Tuning a nanobody against a Rhizobium RelE/ParE family toxin

The residue that stands out at this site is a helical arginine, right next to a greasy patch of strand and not far from an acidic loop. It belongs to a type II toxin-antitoxin system RelE/ParE family toxin from an unclassified Rhizobium. Every structure and binding effect here is computed, not measured.

Target sequence: MAELVFTNRAKRDLRRMWQTIARHNNTAADGLYQRMMAKLQRASAYPFIGPARPEIAERARVIVEGNYIAIYEPTNTGILVVGIVDGRRDPETW

Starting nanobody: DVQLQESGGGLVQAGGSLRLSCAASGSISDFLLAGWWRQAPGKEREFVARILDDKHTRLADSVKGRFTISIDSAENTLALQMNRLKPEDTAVYYCFAFDEGNYWGQGTQVTVSS

This is the structural model for those sequences.
Amino acid sequence: MAELVFTNRAKRDLRRMWQTIARHNNTAADGLYQRMMAKLQRASAYPFIGPARPEIAERARVIVEGNYIAIYEPTNTGILVVGIVDGRRDPETW
Amino acid sequence: DVQLQESGGGLVQAGGSLRLSCAASGSISDFLLAGWWRQAPGKEREFVARILDDKHTRLADSVKGRFTISIDSAENTLALQMNRLKPEDTAVYYCFAFDEGNYWGQGTQVTVSS
């Protein structure tokens, strides 16, 4: 079974992503969460599916859902999610 | 905006040790990742080590077993302990952090004499 692991920062980022949207629309927040989790689960099975971003870290790759960008690294058994950032907060990077 | 400042570089004989430190203007434990890169004269900047906030570490193959990366939360510093130094470790060492952007220190020179 491919493993999907989150750092402590990534867990906090996922909660903050949900909370930010849920202030205005709980259904949209749940939908975003479910779509992001589905993409991350797929990346755990196909760790090189996301484009490489070596300027972030040597093995960093990204998955995008809506305005949010999940940063992860492949592992021997799946992926490690390093963080989730709002692409609108730093548009020059994303 | 994150500011990073390295310290601890210098001249050391082969086989010796140095400890580099990197002070940050923000809390290092809040960064997505922090690490060290180095650049020798005439070479491209190369990865040395990185650490994530729950202590997931990765080191370049050339330094495994000799270098250790850590965060001191009480001092809010990123550290690189370098043991059994070799002349090929001679380089400018850069502290690096990512948190919604890339941040680099000014670099600190490490020179290993034979």
């Amino acid at each position: 079974m491919a493993e999907l692991v989150f750092t402590n920062r990534a867990k906090r980022d996922l909660r903050r992503m949900w909370q930010t949207i849920a202030r205005h629309n709980n259904t949209a927040a749940d939908g975003l969460y479910q779509r992001m989790m589905a993409k991350l689960q797929r990346a755990s099975a196909y760790p090189f599916i996301g484009p490489a971003r070596p300027e972030i870290a040597e093995r960093a790759r990204v998955i995008v859902e809506g305005n949010y960008i999940a940063i992860y690294e492949p592992t021997n058994t799946g992926i490690l999610v390093v963080g989730i950032v709002d692409g609108r907060r730093d548009p020059e990077t994303w | 905006d994150v500011q990073l400042q390295e310290s601890g570089g210098g001249l050391v004989q082969a086989g010796g040790s140095l400890r580099l430190s990197c002070a940050a203007s923000g809390s290092i434990s809040d960064f997505l990742l922090a690490g060290w890169w180095r650049q020798a004269p005439g070479k491209e900047r190369e990865f040395v080590a990185r650490i994530l906030d729950d202590k997931h570490t990765r080191l370049a193959d050339s330094v495994k077993g000799r270098f250790t990366i850590s965060i001191d939360s009480a001092e809010n510093t990123l550290a690189l302990q370098m043991n059994r130094l070799k002349p090929e470790d001679t380089a400018v060492y850069y502290c690096f952090a990512f948190d919604e952007g890339n941040y680099w220190g000014q670099g600190t020179q490490v020179t290993v004499s034979s």

Numbering is sequential along each chain, with no antibody scheme applied. That arginine is target R9, the patch includes target L80, V82 and V85, and the loop carries target E55, I56 and E58. Each step makes one or two swaps in the template, meaning the best design so far, and is compared with it.

Step 1. With R50K in CDR2, predicted binding goes down sharply. Binder R50 forms a salt bridge with target E73, whereas the lysine variant cannot be placed reliably on the target. Lysine keeps the charge but has less reach and fewer hydrogen-bond donors, which may matter in this particular background. The template keeps R50.

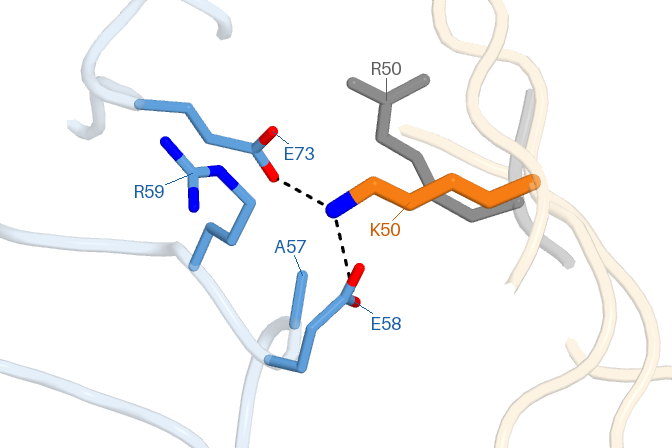
R50K near target E58 and E73, with the old side chain in gray, the new one in orange and target residues in blue. Here and below, any dashes link polar atoms that lie close in one sampled model; only those that persist from model to model count as bonds in the text.

Step 2. With D53A in CDR2, affinity is expected to decrease a lot. Binder D53 rests against target N8 and hydrogen-bonds to the backbone of target R9. Alanine's side chain cannot make that bond, a possible cause, though the variant gives no trustworthy complex to check. D53 stays.

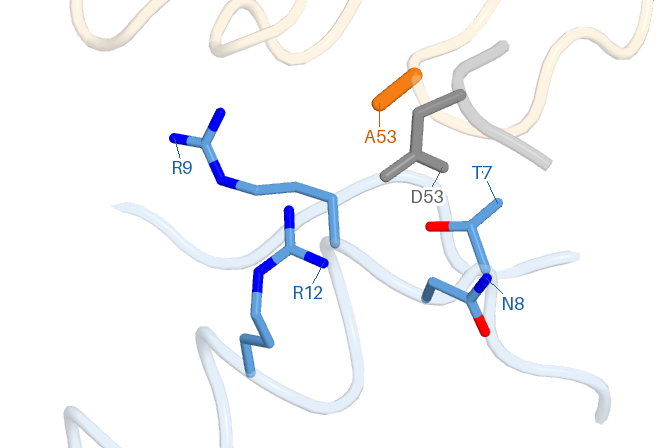
D53A beside target T7, N8 and R9.

Step 3. According to the prediction, E100H in CDR3 makes the binder no better or worse at holding the target. Binder E100 leans on target V85, and histidine does the same while also reaching target R89. The added contact brings no evident benefit, so E100 stays.

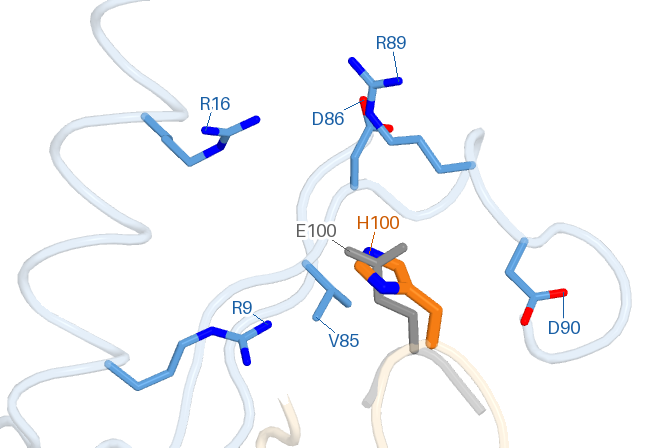
E100H with target R9, V85 and R89.

Step 4. Predicted binding strength for the L52F variant is lower than for the template. Binder L52, in CDR2, nestles against target T7, L80 and V82. With phenylalanine the binding mode becomes uncertain, perhaps because a rigid ring is too big for that space. The swap is dropped.

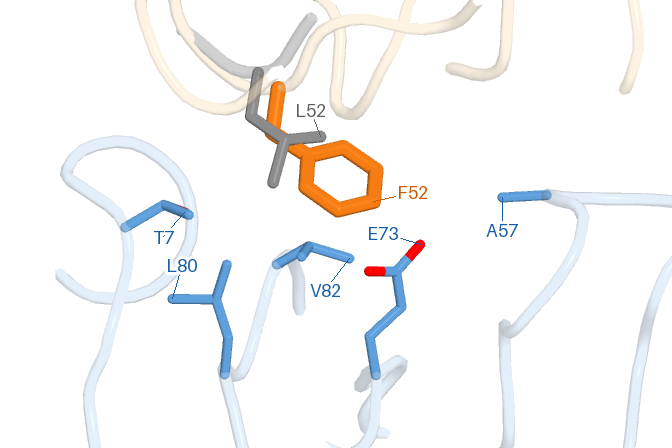
L52F facing target T7, L80 and V82.

Step 5. What happens with D30P in CDR1 is that computed binding goes down. Binder D30 makes a backbone hydrogen bond with target R9, and the proline variant finds no convincing fit. Proline restricts backbone geometry, so it may bend the loop away from that interaction. D30 stays.

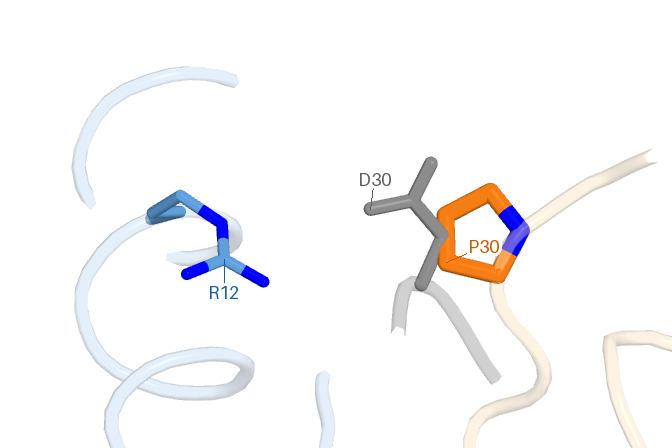
D30P near target R12.

Step 6. Given L32I in CDR1 and F96H in CDR3 together, affinity is predicted to increase. Binder I32 meets target R9, V82 and G83 just as leucine does. F96 sits against target I56, while H96 only grazes target E55 and I56. Elsewhere, binder E100 gains a salt bridge to target R9, and binder L33 and H56 lose contact with target A57 and L80, respectively. The new bridge may help, but neither swap can be credited alone. Both enter the template.

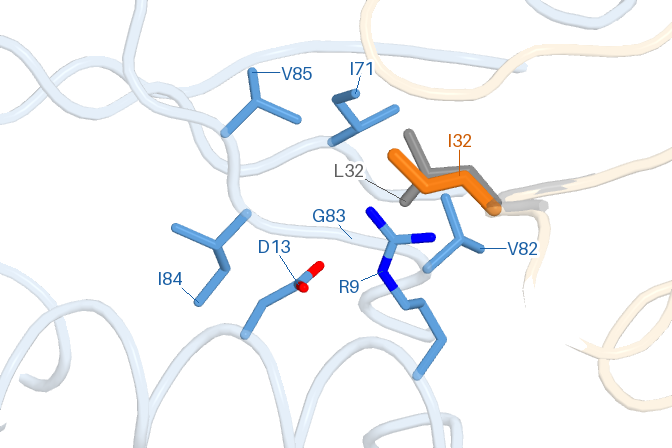
L32I among target R9, V82 and G83.

Step 7. The prediction is that R50K plus D53G leaves the binder about equally good at holding the target. Binder K50 keeps the bridge to target E73 and adds one to target E58. G53 gives up aspartate's backbone bond to target N8 and merely brushes target T7, but binder D54 now hydrogen-bonds to N8. Binder L52 trades target T7 for E73 and L80, and binder L33 leaves target I56. This rearrangement may be why lysine is tolerated here, unlike in step 1. Neither swap is kept.

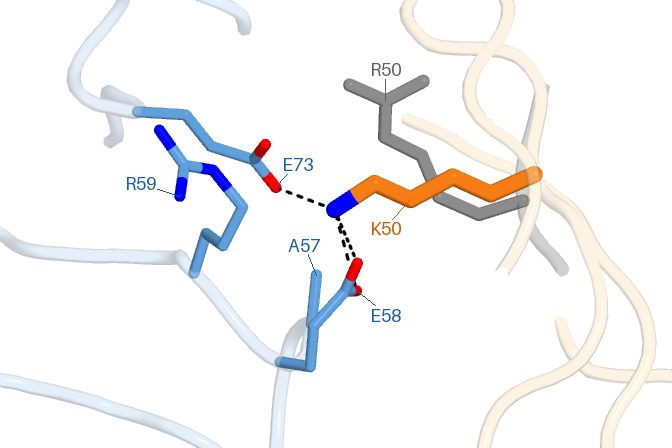
R50K with target A57, E58, R59 and E73.

Step 8. Modelled binding strength for the I32V variant seems level with the template. Valine is a carbon smaller but still covers target R9, V82 and G83, although binder L33 slips off target I56. Either branched side chain apparently suits this spot, and the template keeps I32.

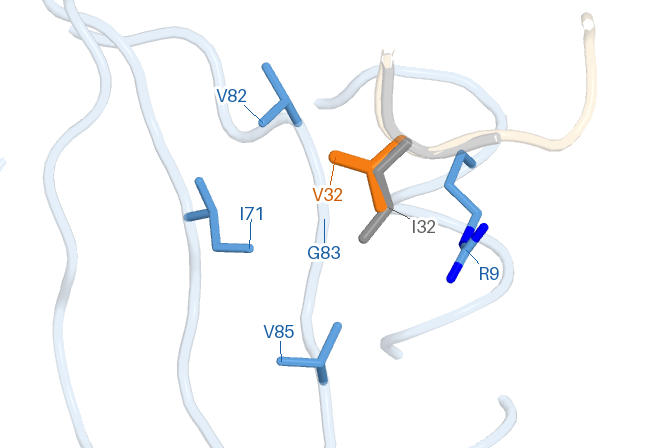
I32V against target R9, V82 and G83.

Step 9. With L52A, predicted binding goes up. Leucine presses on target T7 and V82, which alanine hardly reaches, yet binder L33 now settles onto target V82 and binder H56 regains target L80. Together with step 4, this suggests that bulk at position 52 holds its neighbours off the target strands. A52 joins the template.

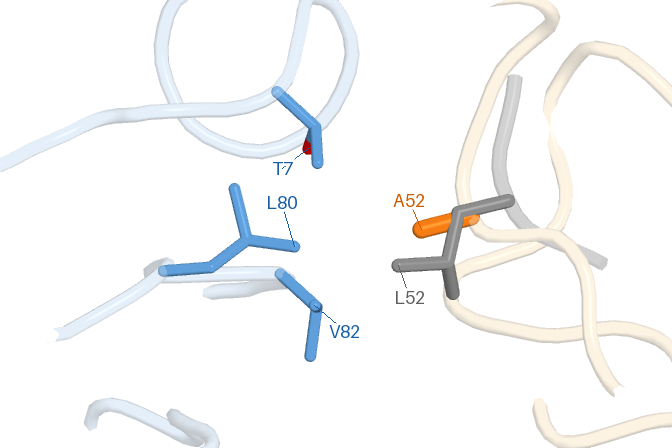
L52A opposite target T7, L80 and V82.

Step 10. With F98L and E100I, both in CDR3, affinity is expected to decrease steeply. Binder F98 lies against target I56, I71 and W94, while E100 bridges to target R9 and R16 and touches V85. The variant has no dependable docked structure. Losing the ring, the charge or both could be responsible, and neither swap is kept.

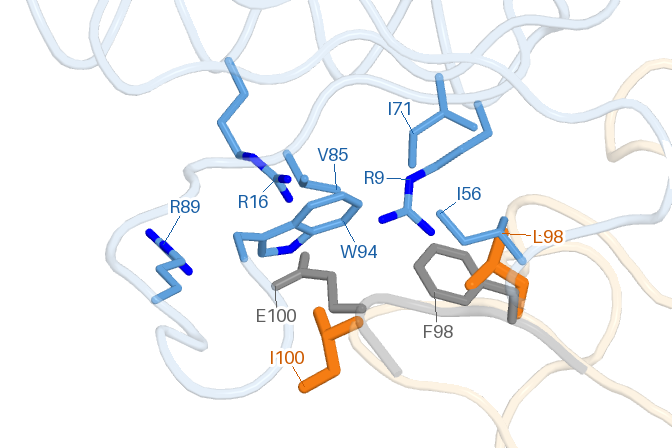
F98L and E100I laid onto the earlier design's pose, near target R9, R16, I56, I71 and W94.

Step 11. According to the prediction, E100R makes the binder worse at holding the target. Arginine keeps target V85 and reaches D90, but forfeits the bridges to target R9 and R16 and puts a positive charge near target R89. Binder R58 also loses its bridge to target E58. Charge reversal among arginines is the likely problem; the histidine in step 3 is largely neutral and replaces a glutamate that has no bridge yet. E100 stays.

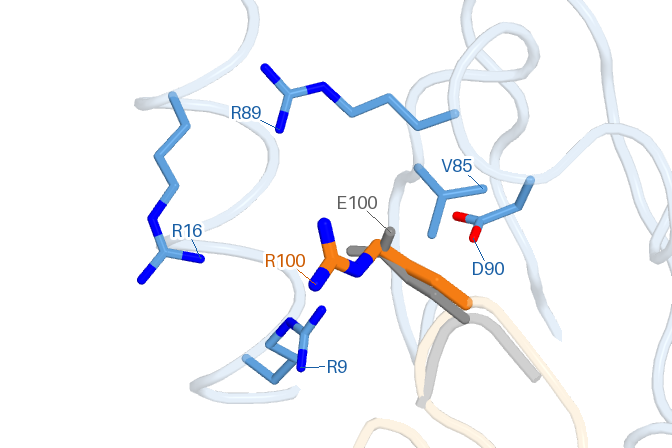
E100R among target R9, R16, R89 and D90.

Step 12. Computed binding strength for the N102F variant is far lower than for the template. Binder N102, in CDR3, only skims target E55 and I56, whereas phenylalanine lies against both and target T93. Binder R58 again loses its bridge to target E58. A greasy ring beside a carboxylate may be costly, but the contacts do not really explain so large a drop. N102 stays.

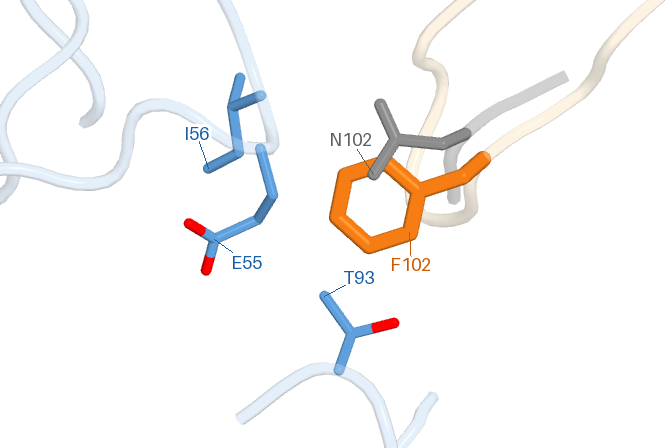
N102F beside target E55, I56 and T93.

Step 13. What happens with H56Y in CDR2 is that predicted binding goes up. Histidine contacts target L80, while tyrosine spans target L80 and T7. The larger ring plausibly covers this surface better, even though binder L33 loses its hold on target V82. Y56 goes into the template.

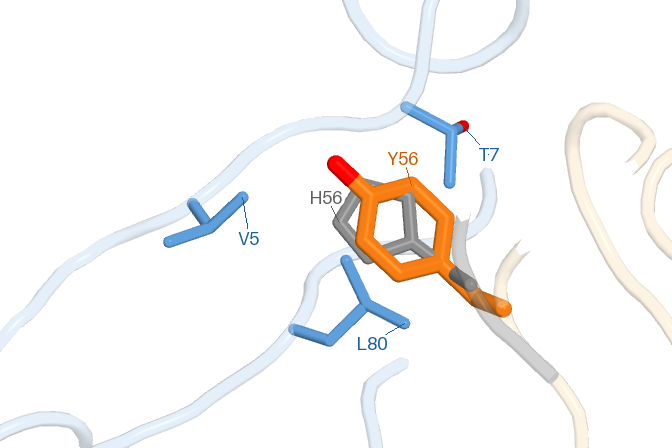
H56Y by target V5, T7 and L80.

Step 14. In the case of D53N, affinity is predicted to decrease greatly. Binder D53 touches target T7 and N8 and bonds to the N8 backbone. Asparagine keeps all that and also bonds to the backbone of target R9. Binder L33 gains target I56 and V82, while binder F98 loses target T93. These contacts do not account for the result. Negative charge may be useful at the start of this target helix, although step 7 shows it can be spared in another arrangement. D53 stays.

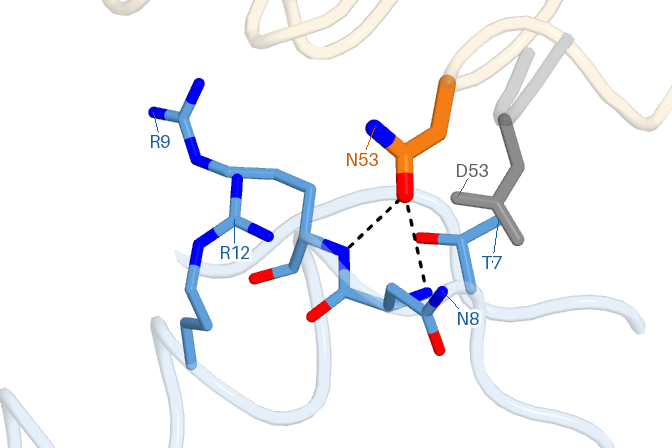
D53N next to target T7, N8, R9 and R12.

Step 15. By the prediction, I32F in CDR1 with G101S in CDR3 makes the binder much worse at holding the target. F32 keeps target R9, V82 and G83 and adds V85. G101 lies just within reach of target D90 and T93, but serine makes no lasting contact, and binder F98 loses T93. Crowding by the ring or a reshaped CDR3 could each be to blame. Both swaps are dropped.

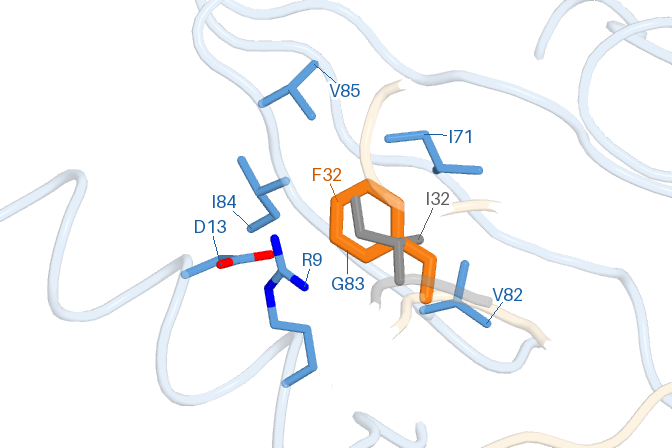
I32F amid target R9, V82, G83 and V85.

Step 16. Predicted binding strength for the F98P plus D99K variant is far below the template's. Proline keeps only target I56, abandoning I71, T93 and W94. Lysine replaces the salt bridge to target R9 with glancing contact to R9 and W94. Binder E100 also leaves target V85, while binder L33 and W37 pick up target V82 and E58, respectively. Either CDR3 swap looks harmful, their shares cannot be separated, and neither is kept.

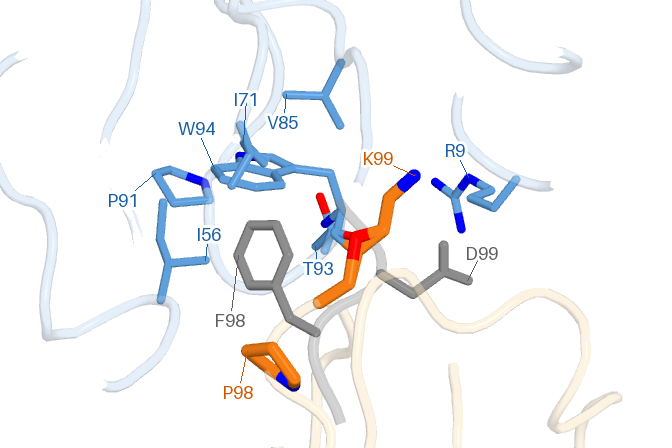
F98P and D99K with target R9, I56, I71, T93 and W94.

Step 17. With L33S in CDR1 and D53S in CDR2, computed binding goes down a long way. Binder L33 lightly touches target I56, A57, E73 and V82, and serine retains only faint contact with I56 and A57. S53 bonds to the backbone of target R9 but lacks aspartate's contacts with target T7 and N8. Lost hydrophobic filling and a looser grip on the helix are both plausible causes. The template is unchanged.

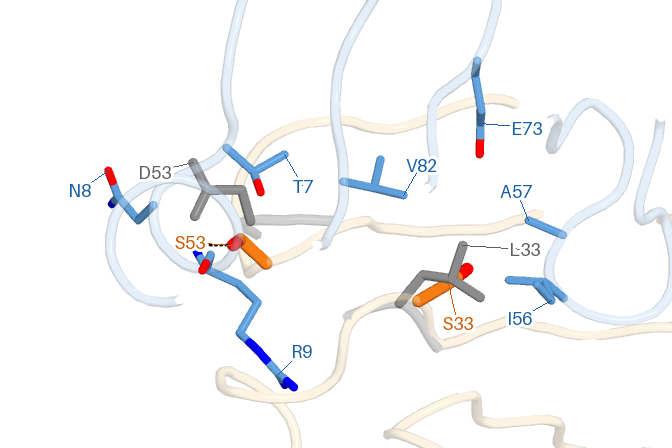
L33S and D53S near target T7, N8, R9, I56 and A57.

Step 18. Given Y56F, affinity is expected to stay put. Phenylalanine holds target T7 and L80 as tyrosine does and also reaches target V5. That suggests the ring does the work and the hydroxyl adds little. The template keeps Y56.

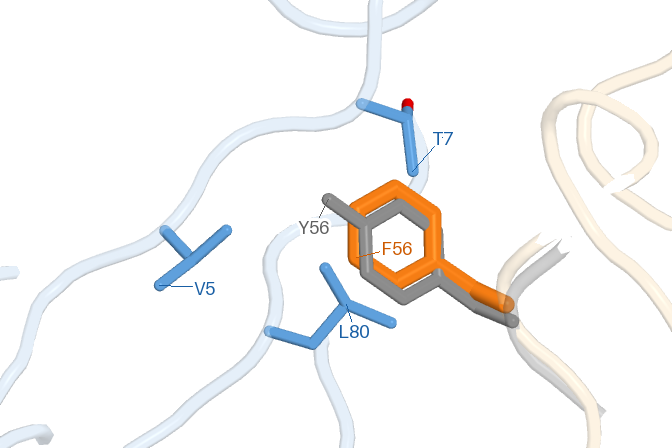
Y56F alongside target V5, T7 and L80.

Step 19. According to the prediction, F31E in CDR1 with Y56T in CDR2 makes the binder far worse at holding the target. Binder F31 has only marginal contact with target R9, while Y56 covers target T7 and L80. The variant's position on the target is unresolved. Losing the ring at 56 would fit steps 13 and 18, but F31 might also support its own loop. Neither swap is kept.

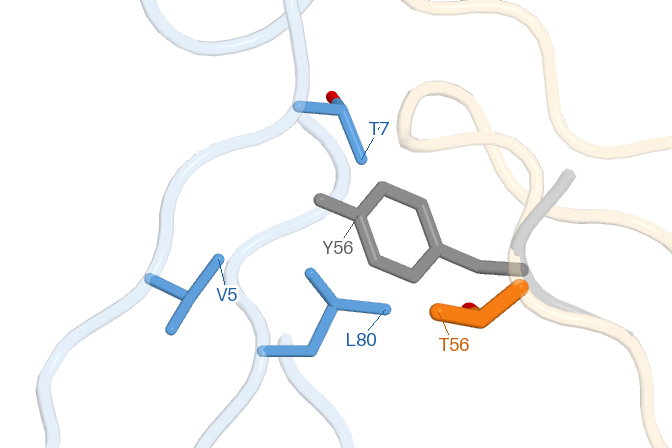
Y56T laid onto the earlier design's pose, with target V5, T7 and L80.

The best design overall is the template from step 13. It carries L32I, L52A, H56Y and F96H, has a confidently modelled interface, and is predicted to bind far better than the starting nanobody.

Final sequence: DVQLQESGGGLVQAGGSLRLSCAASGSISDFILAGWWRQAPGKEREFVARIADDKYTRLADSVKGRFTISIDSAENTLALQMNRLKPEDTAVYYCHAFDEGNYWGQGTQVTVSS

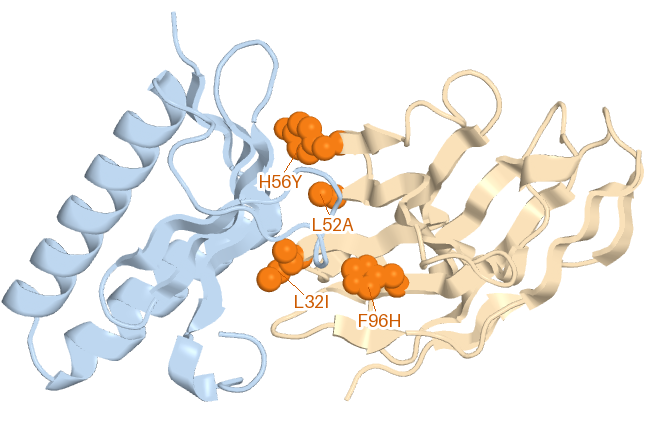
The whole final complex, with the target in pale blue, the binder in pale orange and side chains that differ from the start as orange spheres.

So what does this target want? Around target R9, the predictions favor acidic binder residues: D99 and E100 bridge to it, D30 makes a backbone bond with it while bridging to target R12, and D53 holds the backbone of target N8. Opposite target E73 they favor a positive charge at binder position 50, with lysine matching arginine only when accompanied by D53G.

On the hydrophobic surfaces, the predictions favor matching size to position. That means a modest branched side chain at binder 32 against target V82 and G83, a small one at binder 52, and tyrosine or phenylalanine at binder 56 over target T7 and L80. Binder F98 against target I56, I71 and W94 looks worth keeping, though it is only ever changed alongside another swap.

The predictions argue against positive charge at binder 100, proline at 30, phenylalanine at 52 or 102, and replacing D53 on its own, even with asparagine. Extra contacts alone are a poor guide here, since several swaps that add them lower predicted binding, while trimming binder 52 to alanine raises it.